Mutating a nanobody against a Kytococcus SseB domain protein

The target is the SseB protein N-terminal domain-containing protein from Kytococcus, possibly just one domain of it: MDLAMPAPNETDRLHAMTRNRGDQDTITALWKVGFALPRWWFLPAGPEGSVAPAAAEIEGVMMLLGFTSSERARHFAVEQGMIDPEQPADLLAKEPIEIVRGAGDFLTAGIKGVVMDVHISGWFAPFEGLGPMWRRATGTPLD

Our starting nanobody, numbered sequentially along the chain: DVQLVESGGGLVQPGGSLRLSCAASESISSRIAMAWYRQGPGEQRELVAVITSDGIRIYADSVKGRFTISRDNAKNMVYLLMSNLRPEDTAVYYCNRFNRGPWGQGTQVTVSS

Backbone model:
């Protein structure tokens, strides 16, 4: 009861559609909405002065944990017992393009992809494909 | 407050393995994330691994692929299995609730050729 789910957003509906159809246009529509968000939210990791988005082992694969809202990131941290329900969450915000531009660095660090809203919808992509998806979904270069 | 006692440290050669244990003085809710930290000589304490209430495992980049965190809630235990140990893994290792103090005495791990 006290862990009310965050309100649904458009990425939830689009992700459900990818599970039903799985075609490229539906997948692109999901990522277009995801990349259009002003911020992706992350749990912080690393020492002060060198804080980076947290990665976790998901079914044996290291994945960056991203969230479509600060509320969803906080909900994850509370649900997973990382903070108490009354505590404010210490979160990291990044523009989606920063994550896309950083894909090579993440791969070098052994992080294979990004998963969004892991405790709700859990849509994801490998970092090798993130640049191509950005171009397909937004029509803009990664300069 | 729950008291946590670390054990299982020791002297090991590079490439070796150790399993650290963390025993709680009373039941720790399965809904609380637990973590291992370490502090080397003259260094700040750093997070090594977290296991969440649903068993999601989060690792520092320096130990991923070599260390495995686990928990046994029925026994009030948290473990850190360390393999392919390197001299830079030498530190006092502490377990605690994620992002919580106070700290116990820890258990010393020394990796020496």
């Amino acid at each position: 009861m006290d862990l009310a789910m965050p309100a649904p957003n458009e990425t939830d509906r689009l992700h459900a559609m990818t599970r039903n159809r799985g075609d490229q246009d539906t997948i692109t529509a999901l990522w277009k909405v995801g990349f259009a968000l002003p911020r992706w939210w992350f749990l912080p990791a690393g020492p002060e002065g060198s804080v980076a988005p947290a990665a976790a082992e998901i079914e044996g694969v290291m994945m960056l944990l991203g969230f479509t809202s600060s509320e969803r990131a906080r909900h994850f941290a509370v649900e997973q017992g990382m903070i108490d329900p009354e505590q404010p969450a210490d979160l990291l915000a990044k523009e989606p393009i920063e994550i896309v531009r950083g894909a090579g660095d993440f791969l070098t660090a052994g992080i294979k992809g990004v998963v969004m809203d892991v405790h709700i919808s859990g849509w994801f992509a490998p970092f090798e494909g993130l640049g191509p998806m950005w171009r397909r979904a937004t029509g803009t270069p990664l300069d | 407050d729950v008291q946590l006692v670390e054990s299982g440290g020791g002297l090991v050669q590079p490439g070796g393995s150790l399993r650290l244990s963390c025993a709680a003085s009373e039941s720790i809710s399965s809904r609380i994330a637990m973590a291992w930290y370490r502090q080397g000589p003259g260094e700040q304490r750093e997070l090594v691994a977290v296991i969440t209430s649903d068993g999601i495992r989060i690792y520092a980049d320096s130990v991923k692929g070599r260390f495995t965190i686990s928990r046994d809630n029925a026994k009030n235990m948290v473990y850190l299995l360390m393999s392919n140990l390197r001299p830079e893994d030498t530190a006092v290792y502490y377990c605690n609730r994620f992002n919580r103090g106070p700290w116990g005495q820890g258990t010393q791990v020394t990796v020496s050729s």

Every structure here, and the effect of every mutation, comes from computer prediction rather than measurement.

1. Against the baseline, for now our starting sequence, R57P in CDR2 likely ties on binding. With either arginine or proline here, the model cannot place the nanobody reliably on the target, so we have no contacts to compare. We keep R57.

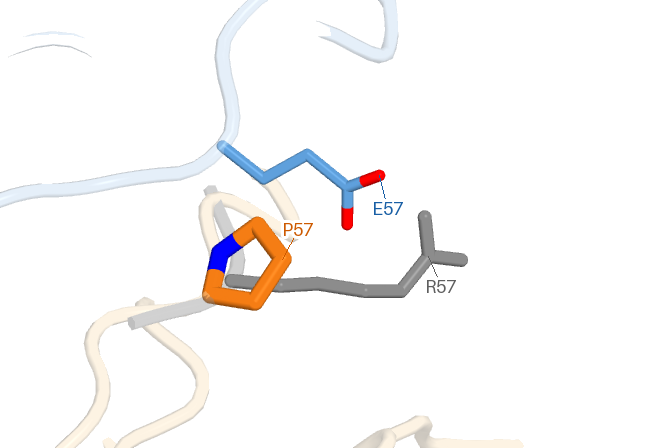
R57P near target E57, with the old side chain in gray, the new one in orange and target residues in blue. Here and below, any dashes link polar atoms that lie close in one sampled model; the description keeps to bonds found in a majority of the models.

2. Our next mutant, Y59G in CDR2, is classed as affinity-enhancing in the prediction. With tyrosine there is no dependable placement; with glycine, the binder makes a backbone-to-backbone hydrogen bond with target A55. Removing the ring may let the two chains approach, or glycine's flexibility may help. Y59G becomes the baseline.

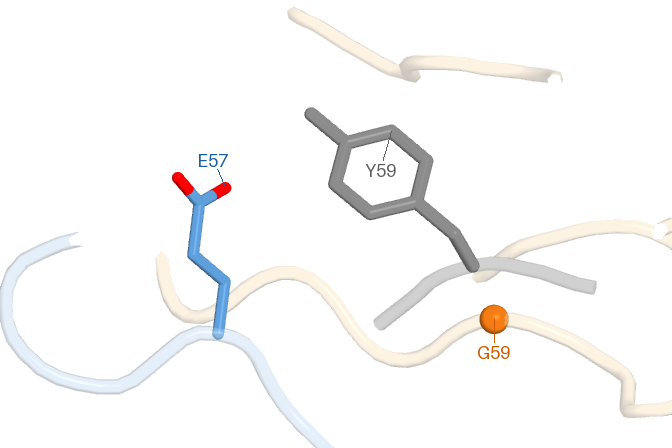
Y59G near target E57.

3. In terms of predicted binding, R31M in CDR1 is a large step backward. The arginine only grazes the target's D2 and G81, yet with methionine the complex becomes uncertain. The target is acidic, so positive charge may matter, but such light contacts don't explain so large a loss.

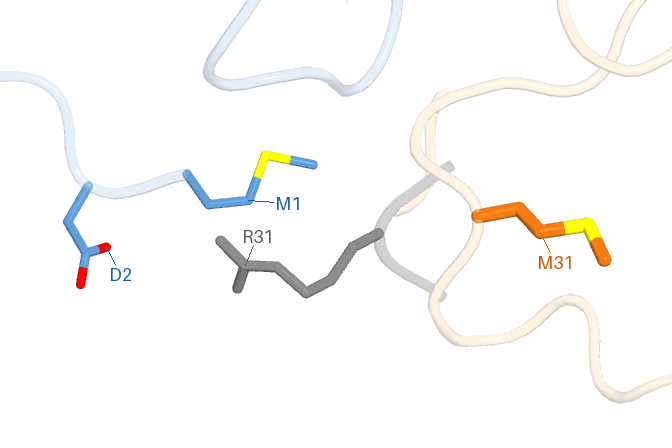
R31M laid onto the earlier design's pose, with target M1 and D2.

4. Under A33L, also in CDR1, interaction with the target is predicted to be strongly disfavoured. The alanine hydrogen-bonds backbone to backbone with target G81 and rests against M82 in the same loop. Leucine gives no reliable complex, probably because backbones this close leave little room for a larger side chain.

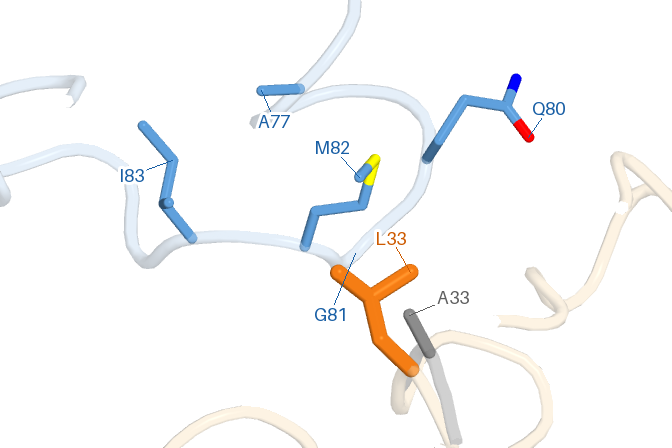
A33L laid onto the earlier design's pose, with target Q80, G81, M82 and their neighbours.

5. Against the baseline, I32R in CDR1 likely wins on binding. The isoleucine merely brushes target G81, whereas the arginine forms a salt bridge with target D84. A long, positive side chain seems well suited to reaching this acidic loop residue. We carry I32R forward alongside Y59G.

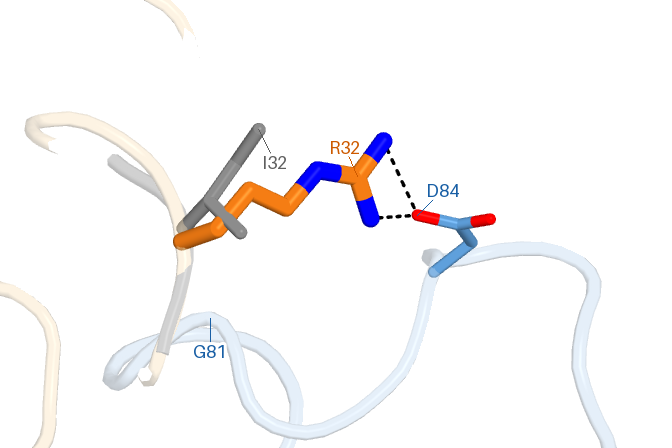
I32R with target G81 and D84.

6. The prediction classes G59E as strongly affinity-reducing. In the current baseline, the glycine sits in light contact with target A55, and with glutamate the model loses track of the binding arrangement. As with the original tyrosine, a side chain here may simply be in the way.

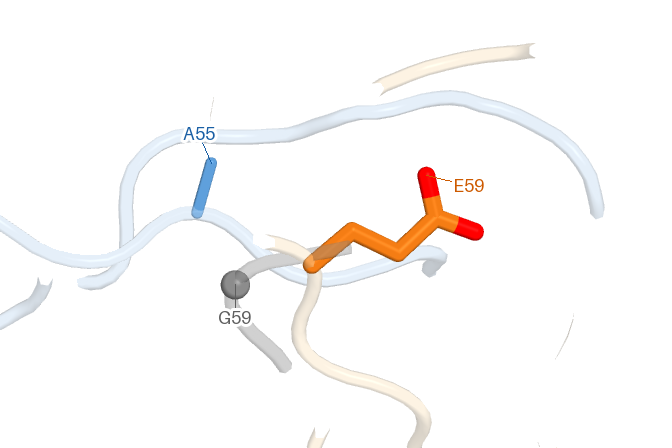
G59E beside target A55.

7. For modelled binding, T52N in CDR2 is a major setback. The threonine hydrogen-bonds to target Q80 and nestles against both Q80 and M82. Asparagine can hydrogen-bond too, but yields no trustworthy complex. The site plausibly needs threonine's compact pairing of a hydroxyl and a methyl group.

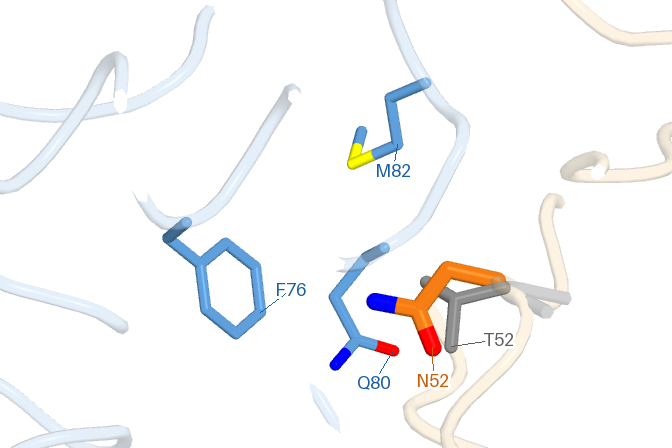
T52N laid onto the earlier design's pose, with target F76, Q80 and M82.

8. With D54I in CDR2, we expect the interaction to be heavily disfavoured. The aspartate lies against target Q80 and hydrogen-bonds to it. Isoleucine's side chain cannot make such a bond, and the placement becomes uncertain. This suggests that Q80 needs a polar partner at this spot.

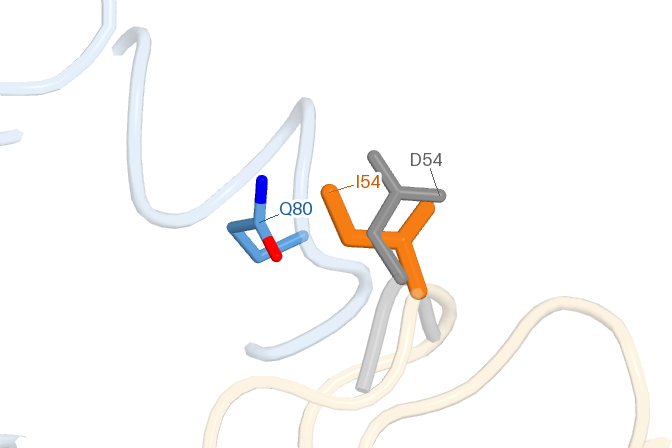
D54I beside target Q80.

9. Against the baseline, G59L likely loses on binding by a wide margin. Like the glycine, the leucine skims target A55, but it also grazes target M62. The nanobody shifts, and its framework K64 comes to lie against M62. Tyrosine, glutamate and leucine all fare worse than glycine, which points to bulk or backbone flexibility more than charge.

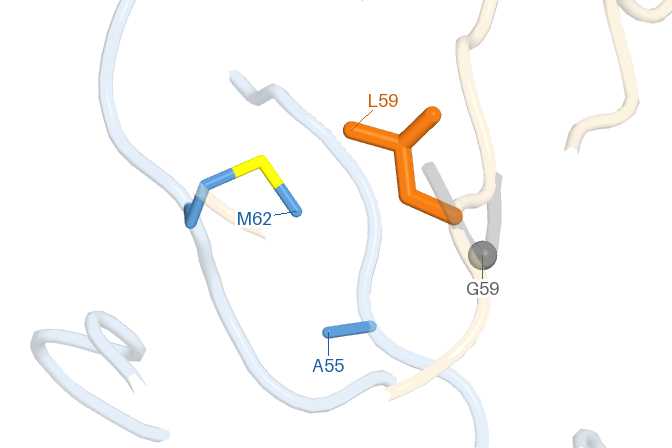
G59L with target A55 and M62.

10. The mutant I58F, in CDR2, comes out as affinity-enhancing in the model. The isoleucine contacts target A56 and M82. Phenylalanine keeps those and adds L43, the strand residues A55 and L65, the adjoining A54, and F76 on a helix. The ring appears to fill a hydrophobic pocket that isoleucine only begins to occupy. I58F joins the baseline.

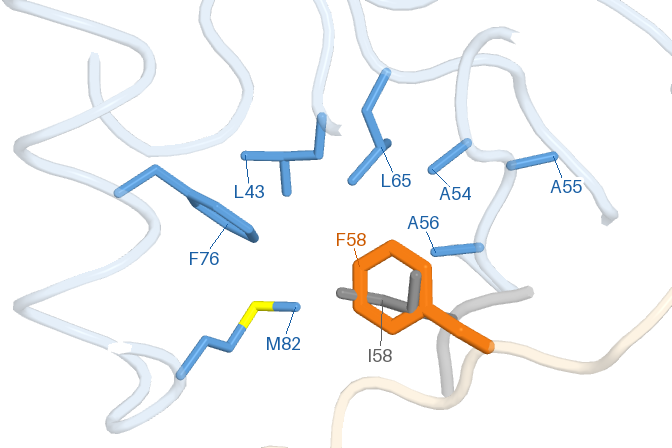
I58F among target L43, A54, A55, A56, L65, F76 and M82.

11. In predicted binding, A33S falls far behind the baseline. Alanine still has its backbone bond to target G81 and its contact with M82, while serine leaves the complex unresolved. We add only a hydroxyl, but it may be costly to bury beside methionine. Taken with the leucine result, this suggests a position that needs to be both small and nonpolar.

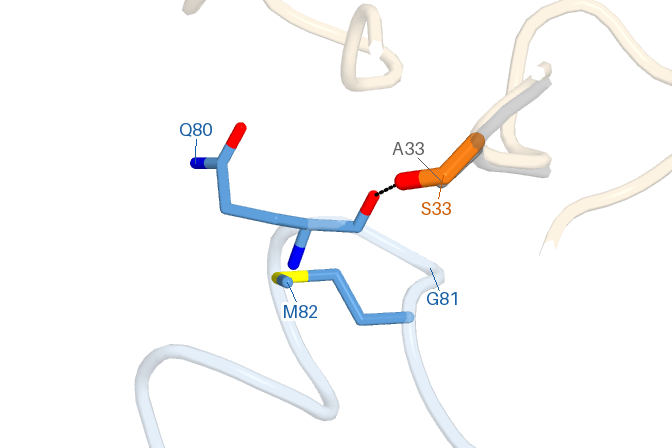
A33S with target Q80, G81 and M82.

12. Under S53D in CDR2, the modelled interaction is strongly disfavoured. The serine hydrogen-bonds to the backbone of target E79 and Q80, and its own backbone also bonds with that of Q80. Aspartate gives no dependable placement. A negative charge is probably unwelcome near the carbonyl oxygens at this helix end, with acidic E79 close by.

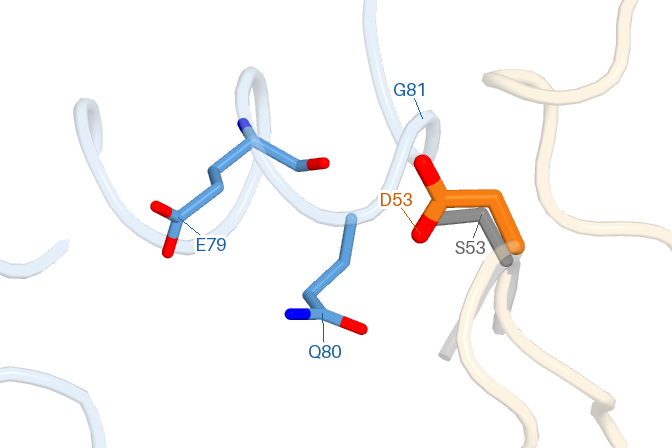
S53D with target E79, Q80 and G81.

13. Against the baseline, I56V in CDR2 likely loses on binding. The isoleucine presses against target F76 and Q80, while the shorter valine only brushes the target's A56, I58 and Q80. The binder's F58 also loses its contact with F76. So one extra carbon seems to help hold this hydrophobic cluster together.

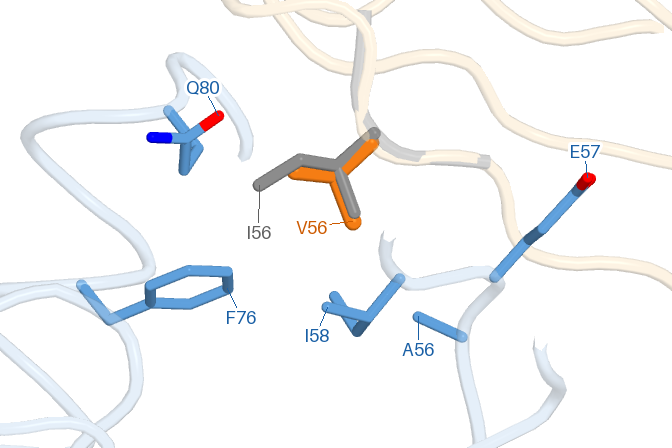
I56V with target A56, E57, I58, F76 and Q80.

14. The prediction classes R100G, in CDR3, as roughly affinity-neutral. The arginine's salt bridge with target D84 disappears and glycine makes no lasting contact, while the binder's K64 gains a contact with target A109. That gain may compensate, or the binder's R32 may be partner enough for D84. With no advantage, we keep R100.

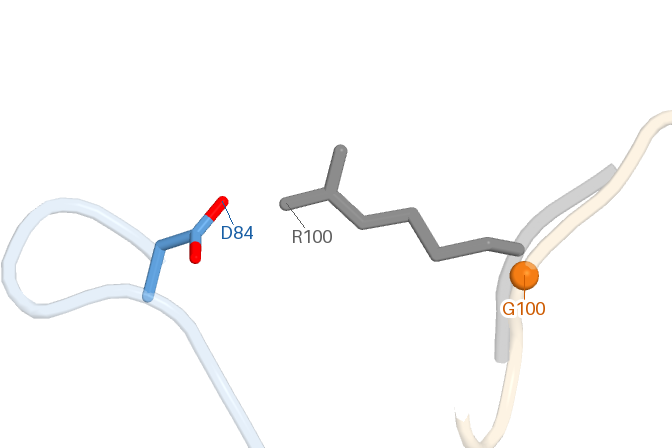
R100G near target D84.

15. In terms of expected binding, F98N in CDR3 is a big step backward. The phenylalanine lies against target M82, and with asparagine the model finds no convincing complex. Aromatic rings pair well with methionine, and a small polar amide presumably cannot cover it in the same way.

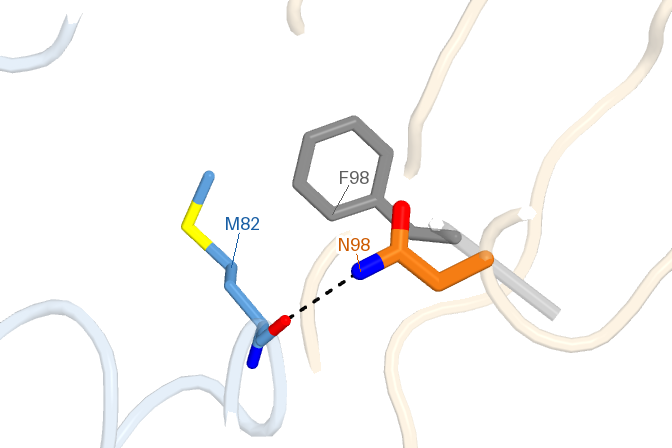
F98N beside target M82.

16. With F58L, the interaction is predicted to be sharply disfavoured. Of the whole pocket around the phenylalanine, leucine retains only target A56, and the binder's I56 loses its hold on target Q80. Both leucine and isoleucine trail phenylalanine, so hydrophobicity alone seems insufficient without the ring's size and shape.

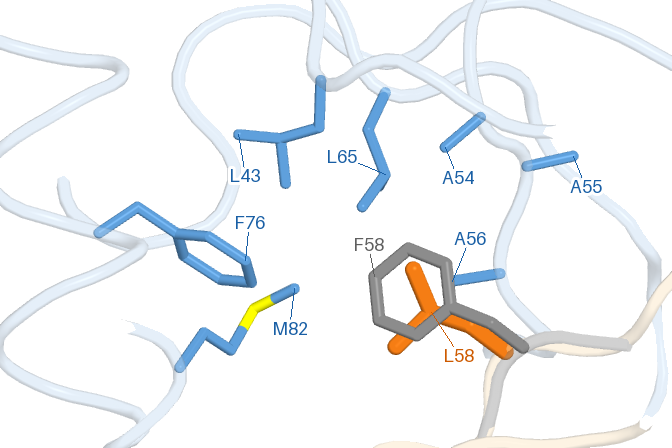
F58L among target L43, A54, A55, A56, L65, F76 and M82.

17. Against the baseline, I56Q likely loses heavily on binding. Isoleucine's contacts with target F76 and Q80 give way to an uncertain complex. Valine is nonpolar but short, while glutamine is long but polar and does worse still. We can infer that the position needs both reach and hydrophobic character.

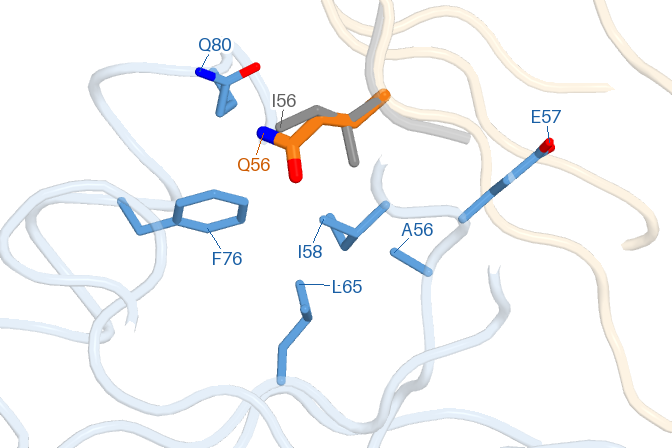
I56Q laid onto the earlier design's pose, with target F76, Q80 and nearby strand residues.

18. The mutant S53A is predicted to be affinity-enhancing. Alanine gives up serine's side-chain hydrogen bonding to the backbone of target E79 and Q80, but keeps the backbone-to-backbone bond with Q80 and now fits against that residue. Given the aspartate result, a small, uncharged side chain seems to matter more here than the hydroxyl. We carry S53A forward.

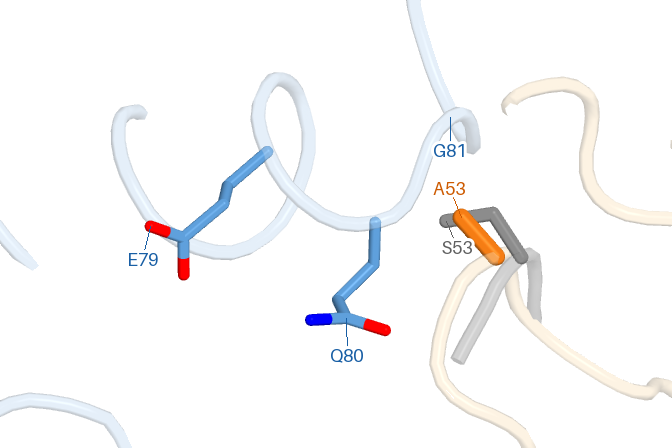
S53A with target E79, Q80 and G81.

That makes I32R/S53A/I58F/Y59G our best design, with a confidently modelled interface and far better predicted binding than the start: DVQLVESGGGLVQPGGSLRLSCAASESISSRRAMAWYRQGPGEQRELVAVITADGIRFGADSVKGRFTISRDNAKNMVYLLMSNLRPEDTAVYYCNRFNRGPWGQGTQVTVSS

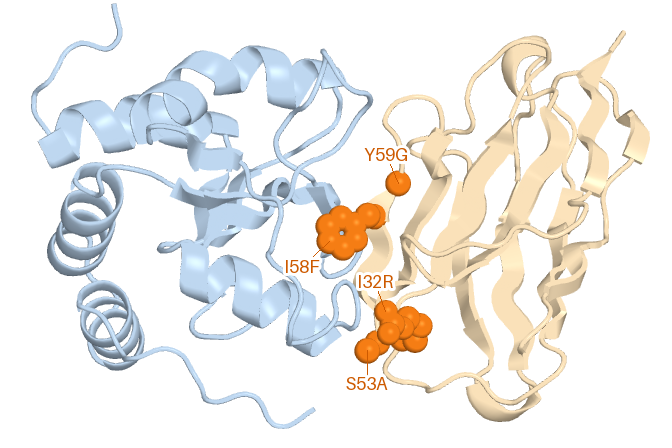
The final complex, with the target in pale blue, the binder in pale orange and the side chains that differ from the start as orange spheres.

So what does this target want? The predictions favour a binder that grips the helix end and loop running from target E79 to D84. Around target Q80, they favour threonine at binder position 52, alanine at 53 and aspartate at 54. Binder A33 bonds to the backbone of target G81 and, with F98, covers target M82. Positive charge suits the edges: binder R31 bonds to the backbone of target E79, and R32 forms a salt bridge with target D84. Binder R100 does so too, but appears dispensable.

Next door, the predictions favour phenylalanine at binder position 58 to fill the pocket lined by the target's L43, A54 to A56, L65, F76 and M82, supported by isoleucine at binder position 56. Glycine is preferred at 59, close to where binder R57 pairs its backbone with that of target E57. Binder K64 adds a hydrogen bond to the backbone of target A109, though no mutant tests it directly.

As for what to avoid in the binder, the predictions argue against bulk at 33 and 59, polar replacements at 33, 56 and 98, and smaller side chains at 56 and 58. They also disfavour negative charge at 53 and giving up R31, T52 or D54, at least for the substitutes we have seen.